The target is a bacterial glutaredoxin family protein: MQLSFYYREECHLCDAMRKALVAFNRKKQPISWCEIDIDRSIELIRQYDVQVPVLRMGEEEICHHFFDEKSLLTALK

The starting binder is a nanobody: QVQLQESGGGLVQPGGSLRLSCAASGSTIEDYNVGWYRQPPGKQREWVATINGNGQTVYADSVKGRFAISRDNAKNTVYLQMNDLKPEDTAVYYCNAYVYRDRSWGQGTQVTVSS

A model of the two together, with the target as the first chain:
Amino acid sequence: MQLSFYYREECHLCDAMRKALVAFNRKKQPISWCEIDIDRSIELIRQYDVQVPVLRMGEEEICHHFFDEKSLLTALK
Amino acid sequence: QVQLQESGGGLVQPGGSLRLSCAASGSTIEDYNVGWYRQPPGKQREWVATINGNGQTVYADSVKGRFAISRDNAKNTVYLQMNDLKPEDTAVYYCNAYVYRDRSWGQGTQVTVSS
Repeated sequence: MQLSFYYREECHLCDAMRKALVAFNRKKQPISWCEIDIDRSIELIRQYDVQVPVLRMGEEEICHHFFDEKSLLTALK
Repeated sequence: QVQLQESGGGLVQPGGSLRLSCAASGSTIEDYNVGWYRQPPGKQREWVATINGNGQTVYADSVKGRFAISRDNAKNTVYLQMNDLKPEDTAVYYCNAYVYRDRSWGQGTQVTVSS
């Protein structure tokens, strides 16, 4: 099961969620994730433009816009 | 499963105000990430504002300073106060509620700002 972080450049919410993921990895539980710039493809823009930042695990969204630690912990159990 | 019903749309003159309501039933909305989205005529849906369970808010640049999102957990309802309305705010407005593994959309309410 792989974590995917969907983001866009020049996006303050995206920067905040990334910082939260880094802090979670250091201080709470080791995790790894792929970072996916949605502006690389039209299909990613269509899917994620209104929702970035988005954190997913496989086919399931964990959270969007705001980092949700409780949901991530539930998904990782 | 949470169910959502928008209300409060209508016809308003430029510079006017409307308050939209997103009433939830079937489950308490207290912990949900709730967002307002809009679809202007002939255009793709766009994000407007979001409020999370902790009361943090974020707004699209186009509405900052004019719109305010809020929640009333006692009434299981999220509001969008829209001030200084402009013709470009004309759209069907939708609310969305999301928590891990539970997503719901309302059916939408029409807002028309005539010049």

The site spans the target's strand residues E60 to H64, the loop residues H65 and F66, and the helix residues L13, V50, S71, T74 and A75. The binder's CDR2 gathers around F66, its CDR3 lies along the strand, and its CDR1 reaches H64. Numbering runs sequentially along each chain and follows no antibody scheme. Every structure and binding effect described here is a computed prediction, and nothing has been measured.

The first step is T57F, at a binder CDR2 threonine that only grazes the target's F66. After T57F, the binder likely binds as before, so the starting design stays. The phenylalanine also just brushes F66, which suggests that this position is too peripheral for a ring to help.

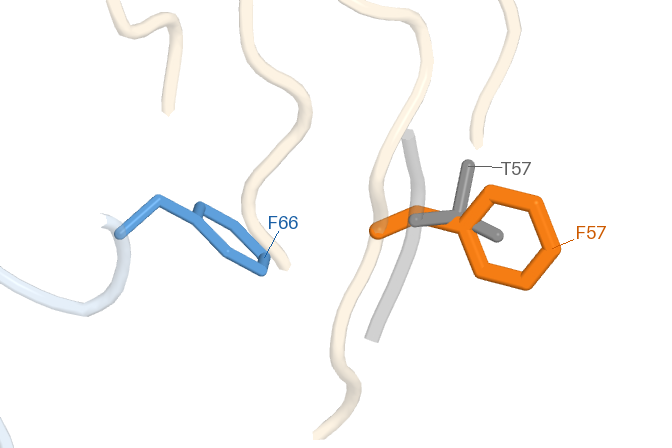
T57F beside the target's F66, with the old side chain in gray, the new one in orange and the target in blue. Dashes in these pictures mark polar contacts in a single prediction; some don't hold up in repeat predictions, and the text doesn't count them.

Next comes N52Y+R101L. The binder's N52, in CDR2, rests against the target's F66, while R101, in CDR3, forms a salt bridge with the target's E60. In this model, the pair appears to leave the binder far worse at binding. The variant has no reliable placement on the target. Crowding near F66 or loss of the charge pair could each be responsible.

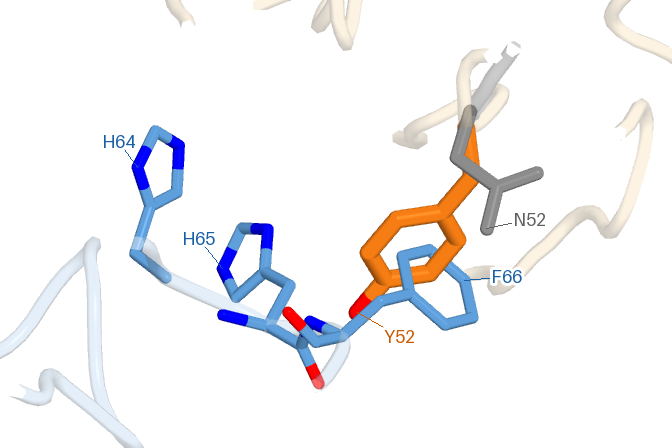
N52Y laid onto the earlier design's pose, near the target's H64, H65 and F66.

T50Y+T57L changes two CDR2 threonines. The binder's T50 hydrogen-bonds to the target's H65 and touches F66, which T57 only skims. Predicted affinity after these swaps stands far below that of the best design so far, and the complex is uncertain. Tyrosine may be too long to preserve T50's bond, though the swaps are not separated.

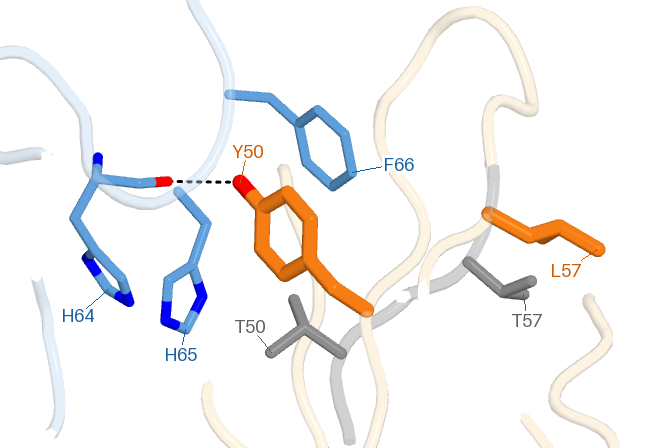
T50Y+T57L with the target's H64, H65 and F66.

Y98F+Y100K alters both CDR3 tyrosines. Y98 hydrogen-bonds to the backbone of the target's E61 and leans on E61 and H64. Y100 hydrogen-bonds to E60 and spreads over E60, E61, I62, S71, T74 and A75. It seems from the prediction that this variant binds much less strongly than the best design so far. No dependable binding mode emerges. A hydroxyl and a broad aromatic contact disappear together, so this step cannot say which matters.

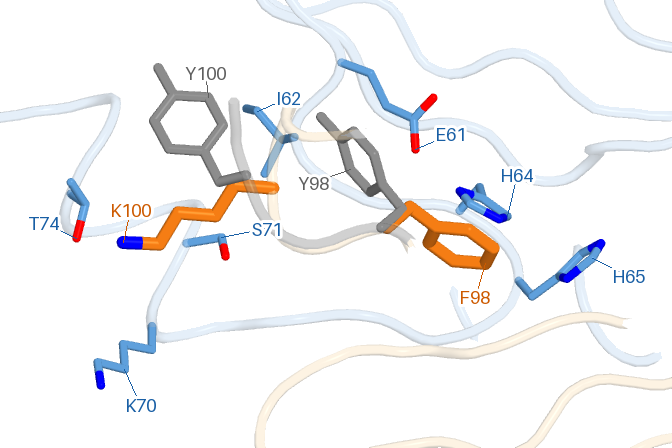
Y98F+Y100K laid onto the earlier pose, near the target's E61, I62, H64, H65, K70, S71 and T74.

N52W replaces just the asparagine beside the target's F66. Carrying N52W, the binder is predicted to bind far worse than the best design so far. The model cannot settle on how the proteins meet. This lone swap suggests there is too little room at position 52 for a large ring.

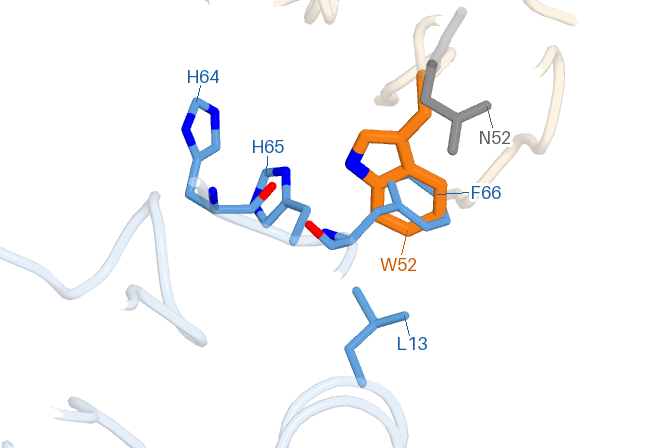
N52W laid onto the earlier pose, with the target's L13, H64, H65 and F66.

T57L+V58E changes the threonine at the edge of the target's F66 and a CDR2 valine that nestles against L13 and F66. After these swaps, the binder likely binds much more loosely. Its position on the target becomes doubtful. Pressing a charged glutamate against two hydrophobic side chains is a plausible cost, although T57L may contribute.

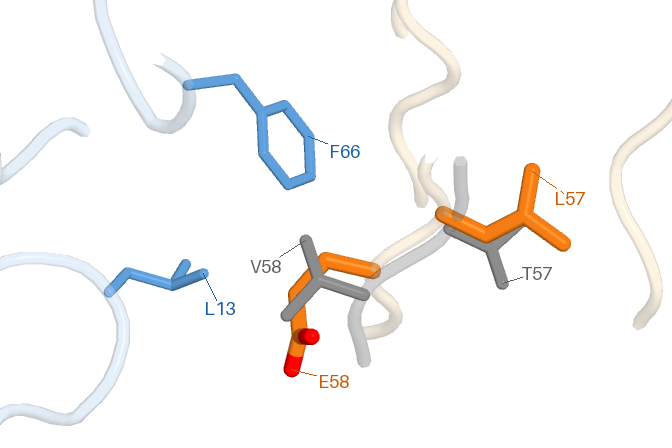
T57L+V58E next to the target's L13 and F66.

T50G+N52V replaces the binder's hydrogen-bond partner for H65 and the nearby asparagine, both of which touch the target's F66. In this model, the pair appears to leave the binder much poorer at binding, with no trustworthy complex. Glycine cannot make a side-chain hydrogen bond, and valine branches close to the backbone, so either could unsettle CDR2.

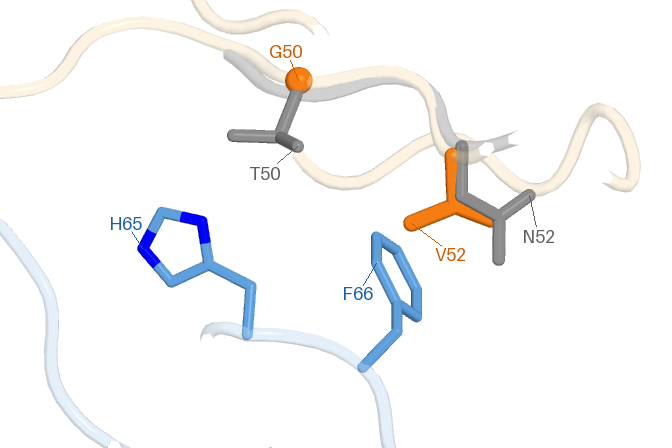
T50G+N52V laid onto the earlier pose, beside the target's H65 and F66.

V58P+Y100R acts on the valine against the target's L13 and F66 and on the tyrosine spanning its strand and helix. Predicted affinity falls far below that of the best design so far, and the binding geometry is unresolved. Proline may distort the backbone, while arginine may be a poor substitute for the ring despite the acidic residues nearby.

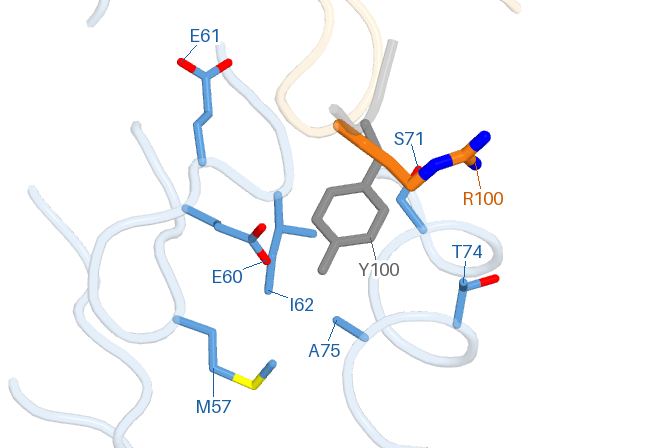
Y100R laid onto the earlier pose, among the target's M57, E60, E61, I62, S71, T74 and A75.

Y98F, now alone, removes the hydroxyl from the tyrosine that bonds to the backbone of the target's E61 and touches E61 and H64. It seems that this variant binds far more strongly in the model, and it becomes the best design so far. F98 loses the hydrogen bond, keeps its contacts with E61 and H64, and adds I62. A partly buried hydroxyl must give up its bonds to water, and the plain ring may avoid that cost while seating better. In hindsight, Y100K is the likely culprit in the earlier Y98F+Y100K variant.

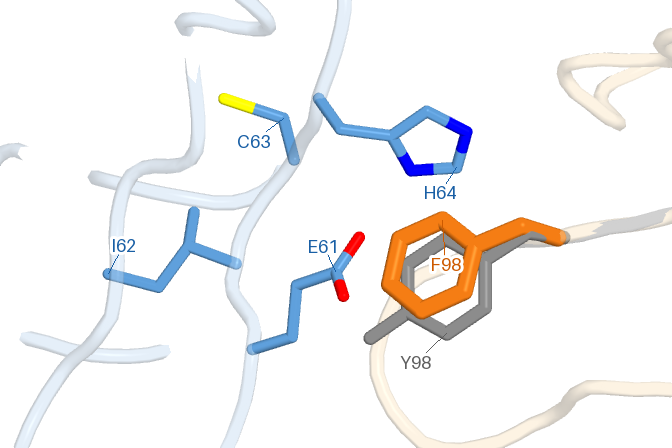
Y98F along the target's E61, I62, C63 and H64.

With F98 in place, V99L lengthens a CDR3 residue that has no consistent contact with the target. Carrying V99L, the binder is expected to bind much like the best design so far, and the swap is not kept. The leucine just reaches the target's D68 and S71, probably too lightly to matter.

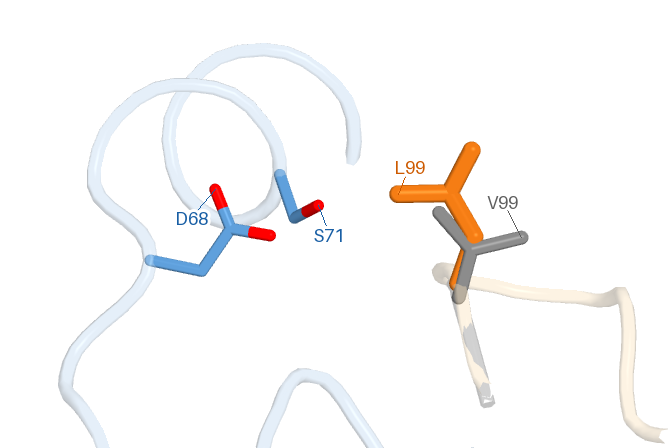
V99L near the target's D68 and S71.

Y100F+R103W takes the hydroxyl from the tyrosine bonded to the target's E60 and replaces a CDR3 arginine that forms a salt bridge with E61. After these swaps, the binder likely binds far more loosely. No convincing arrangement is found. The lost polar links or tryptophan's bulk could explain it, and neither swap is isolated.

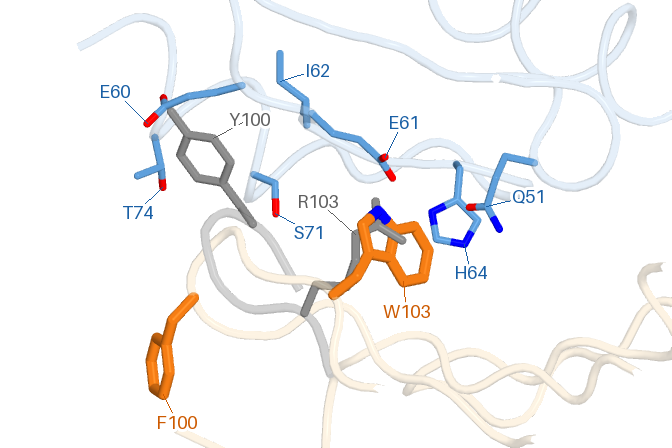
Y100F+R103W laid onto the earlier pose, with the target's Q51, E60, E61, I62, H64, S71 and T74.

N33Q+R103N lengthens the CDR1 asparagine that hydrogen-bonds to the backbone of the target's H64 and removes the arginine paired with E61. In this model, the pair appears to leave the binder better at binding, and both swaps are carried forward. Q33 keeps the backbone bond, while N103 makes no lasting contact. The contacts do not explain the gain, and neither swap can claim it alone. The E61 salt bridge does appear dispensable in this setting.

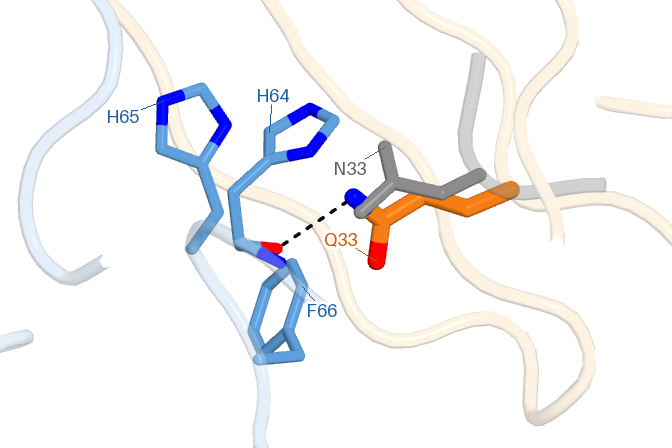
N33Q beside the target's H64, H65 and F66.

N52Q adds a methylene to the asparagine resting on the target's F66. Predicted affinity after N52Q stands below that of the best design so far. Glutamine still touches F66 and offers the same amide, so its extra length or flexibility may be the drawback.

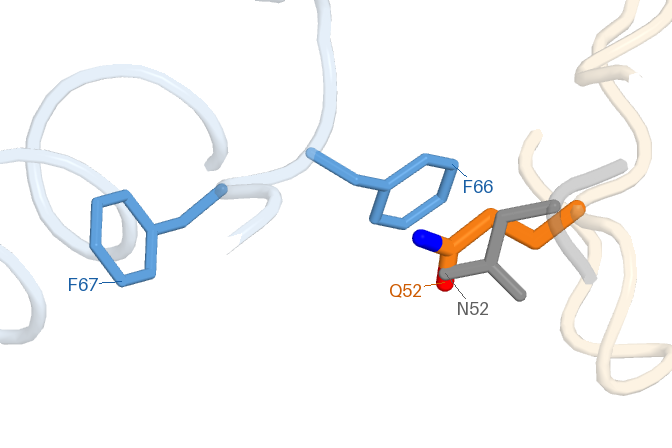
N52Q with the target's F66 and F67.

V58A trims the valine against the target's L13 and F66. It seems that the V58A variant binds more strongly in the model, making it the best design so far. Alanine keeps both contacts, and the binder's Q33 gains a hydrogen bond to the H64 side chain. The smaller residue may let the binder settle closer while keeping this contact nonpolar.

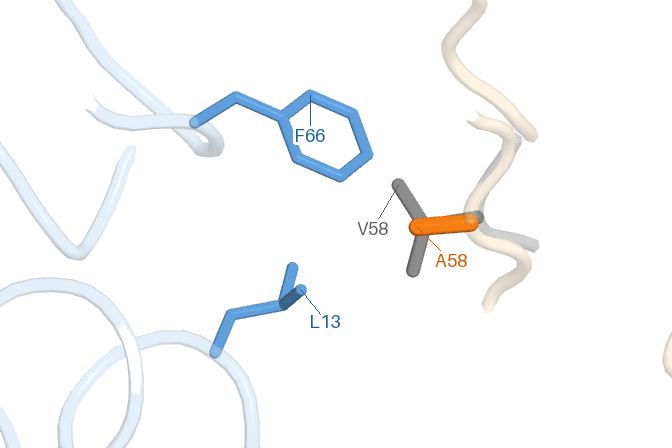
V58A against the target's L13 and F66.

Q33F+Q56M replaces the glutamine bonded to the backbone and side chain of the target's H64, along with a CDR2 glutamine that lies against F66. Carrying these swaps, the binder is predicted to bind far worse than the best design so far. F33 touches H64, F66 and D68 but loses the hydrogen bonds, while M56 still meets F66. Those lost bonds are the likeliest cause, although the swaps come together.

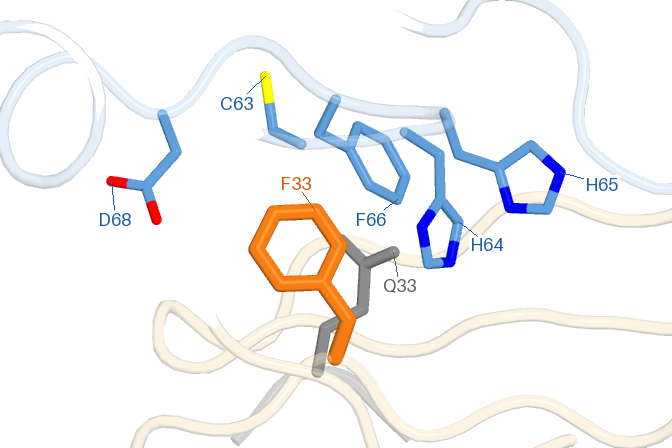
Q33F near the target's C63, H64, H65, F66 and D68.

Q56L changes only the glutamine lying against the target's F66. After Q56L, the binder likely binds as before, and Q56 stays. Leucine maintains the contact, suggesting that this position needs no amide and gains little from being more hydrophobic.

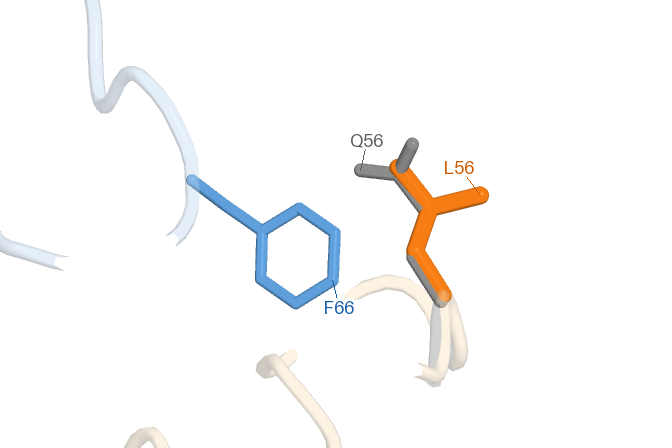
Q56L beside the target's F66.

N52K puts a long, positively charged side chain in place of the asparagine touching the target's F66. In this model, N52K appears to leave the binder worse at binding. K52 keeps that contact and hydrogen-bonds to the backbone of the target's F67, while the binder's F98 gains contact with C63. These additions do not account for the decline. As with glutamine and tryptophan, a larger side chain may simply fit less well.

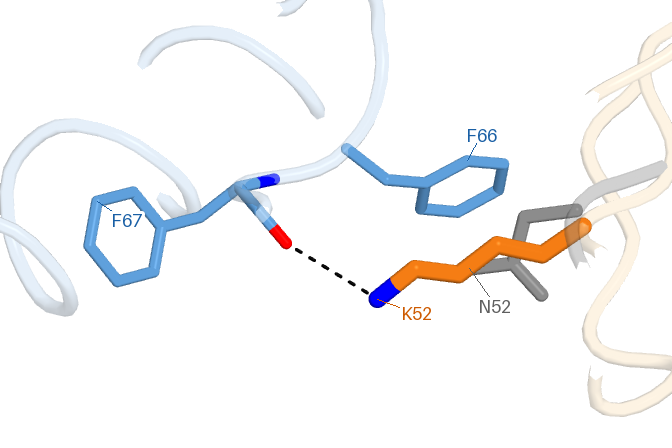
N52K with the target's F66 and F67.

Y100Q replaces the tyrosine that bonds to the target's E60 and reaches across E61, I62, S71, T74 and A75. Predicted affinity after Y100Q stands below that of the best design so far. Glutamine keeps the bond and contact with E60 but loses the rest, suggesting that the ring's broad coverage matters in its own right.

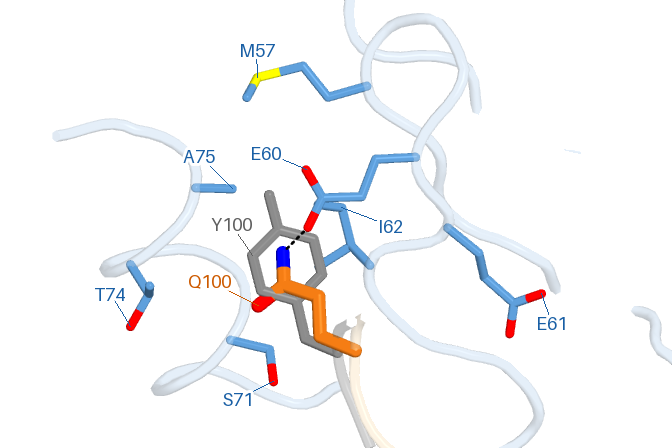
Y100Q among the target's M57, E60, E61, I62, S71, T74 and A75.

T57A shrinks the threonine at the fringe of the target's F66. It seems that this variant binds about as strongly as the best design so far in the model, so it is not adopted. Alanine grazes F66 just as threonine and phenylalanine do, consistent with a position that contributes little.

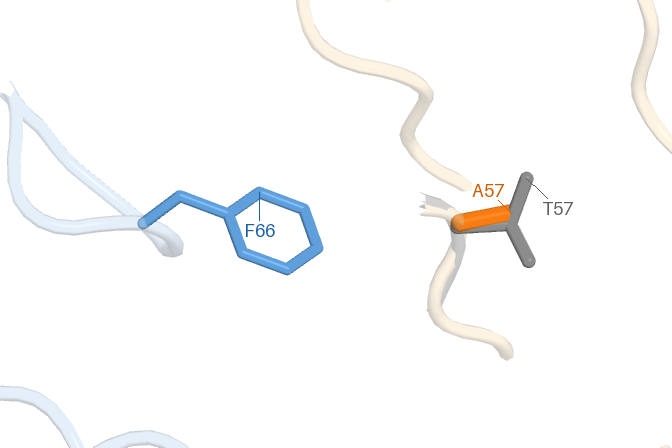
T57A near the target's F66.

The best design overall carries N33Q+V58A+Y98F+R103N. It is predicted to bind far better than the start, with a confidently modelled interface: QVQLQESGGGLVQPGGSLRLSCAASGSTIEDYQVGWYRQPPGKQREWVATINGNGQTAYADSVKGRFAISRDNAKNTVYLQMNDLKPEDTAVYYCNAFVYRDNSWGQGTQVTVSS

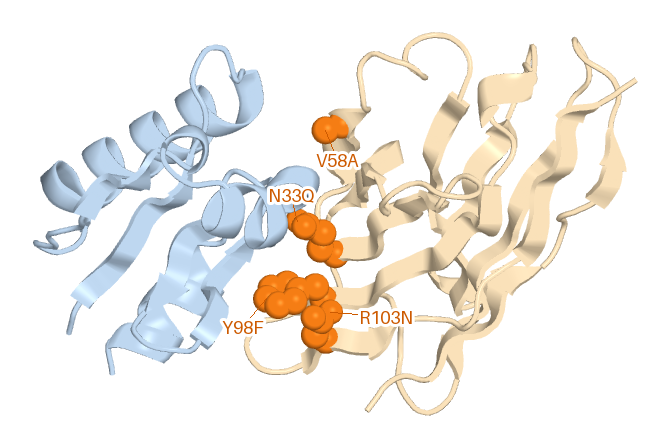
The final complex, with the target in pale blue, the binder in pale orange and the side chains that differ from the start as orange spheres.

Along the target's strand, the predictions favor aromatic residues in the binder's CDR3: phenylalanine at 98 against E61, I62 and H64, and tyrosine at 100, bonding to E60 and covering the neighboring helix. The final binder keeps R101 paired with the target's E60, though that arginine is never changed alone, and does without a salt bridge to E61. The target's histidines appear to suit polar partners, with the binder's Q33 bonding to H64 and its T50 to H65. The binder's framework residues Y37 and W47, both untested, rest against the target's V50.

Around the target's F66 and L13, the predictions favor compact side chains, with asparagine at binder position 52 and alanine at 58. Positions 56, 57 and 99 tolerate the single swaps tried but gain nothing from them. The predictions argue against enlarging position 52 or giving up the ring at 100. On the weaker evidence of paired swaps, they also discourage glutamate or proline at 58 and removing the hydrogen-bonding groups at 33, 50 and 100.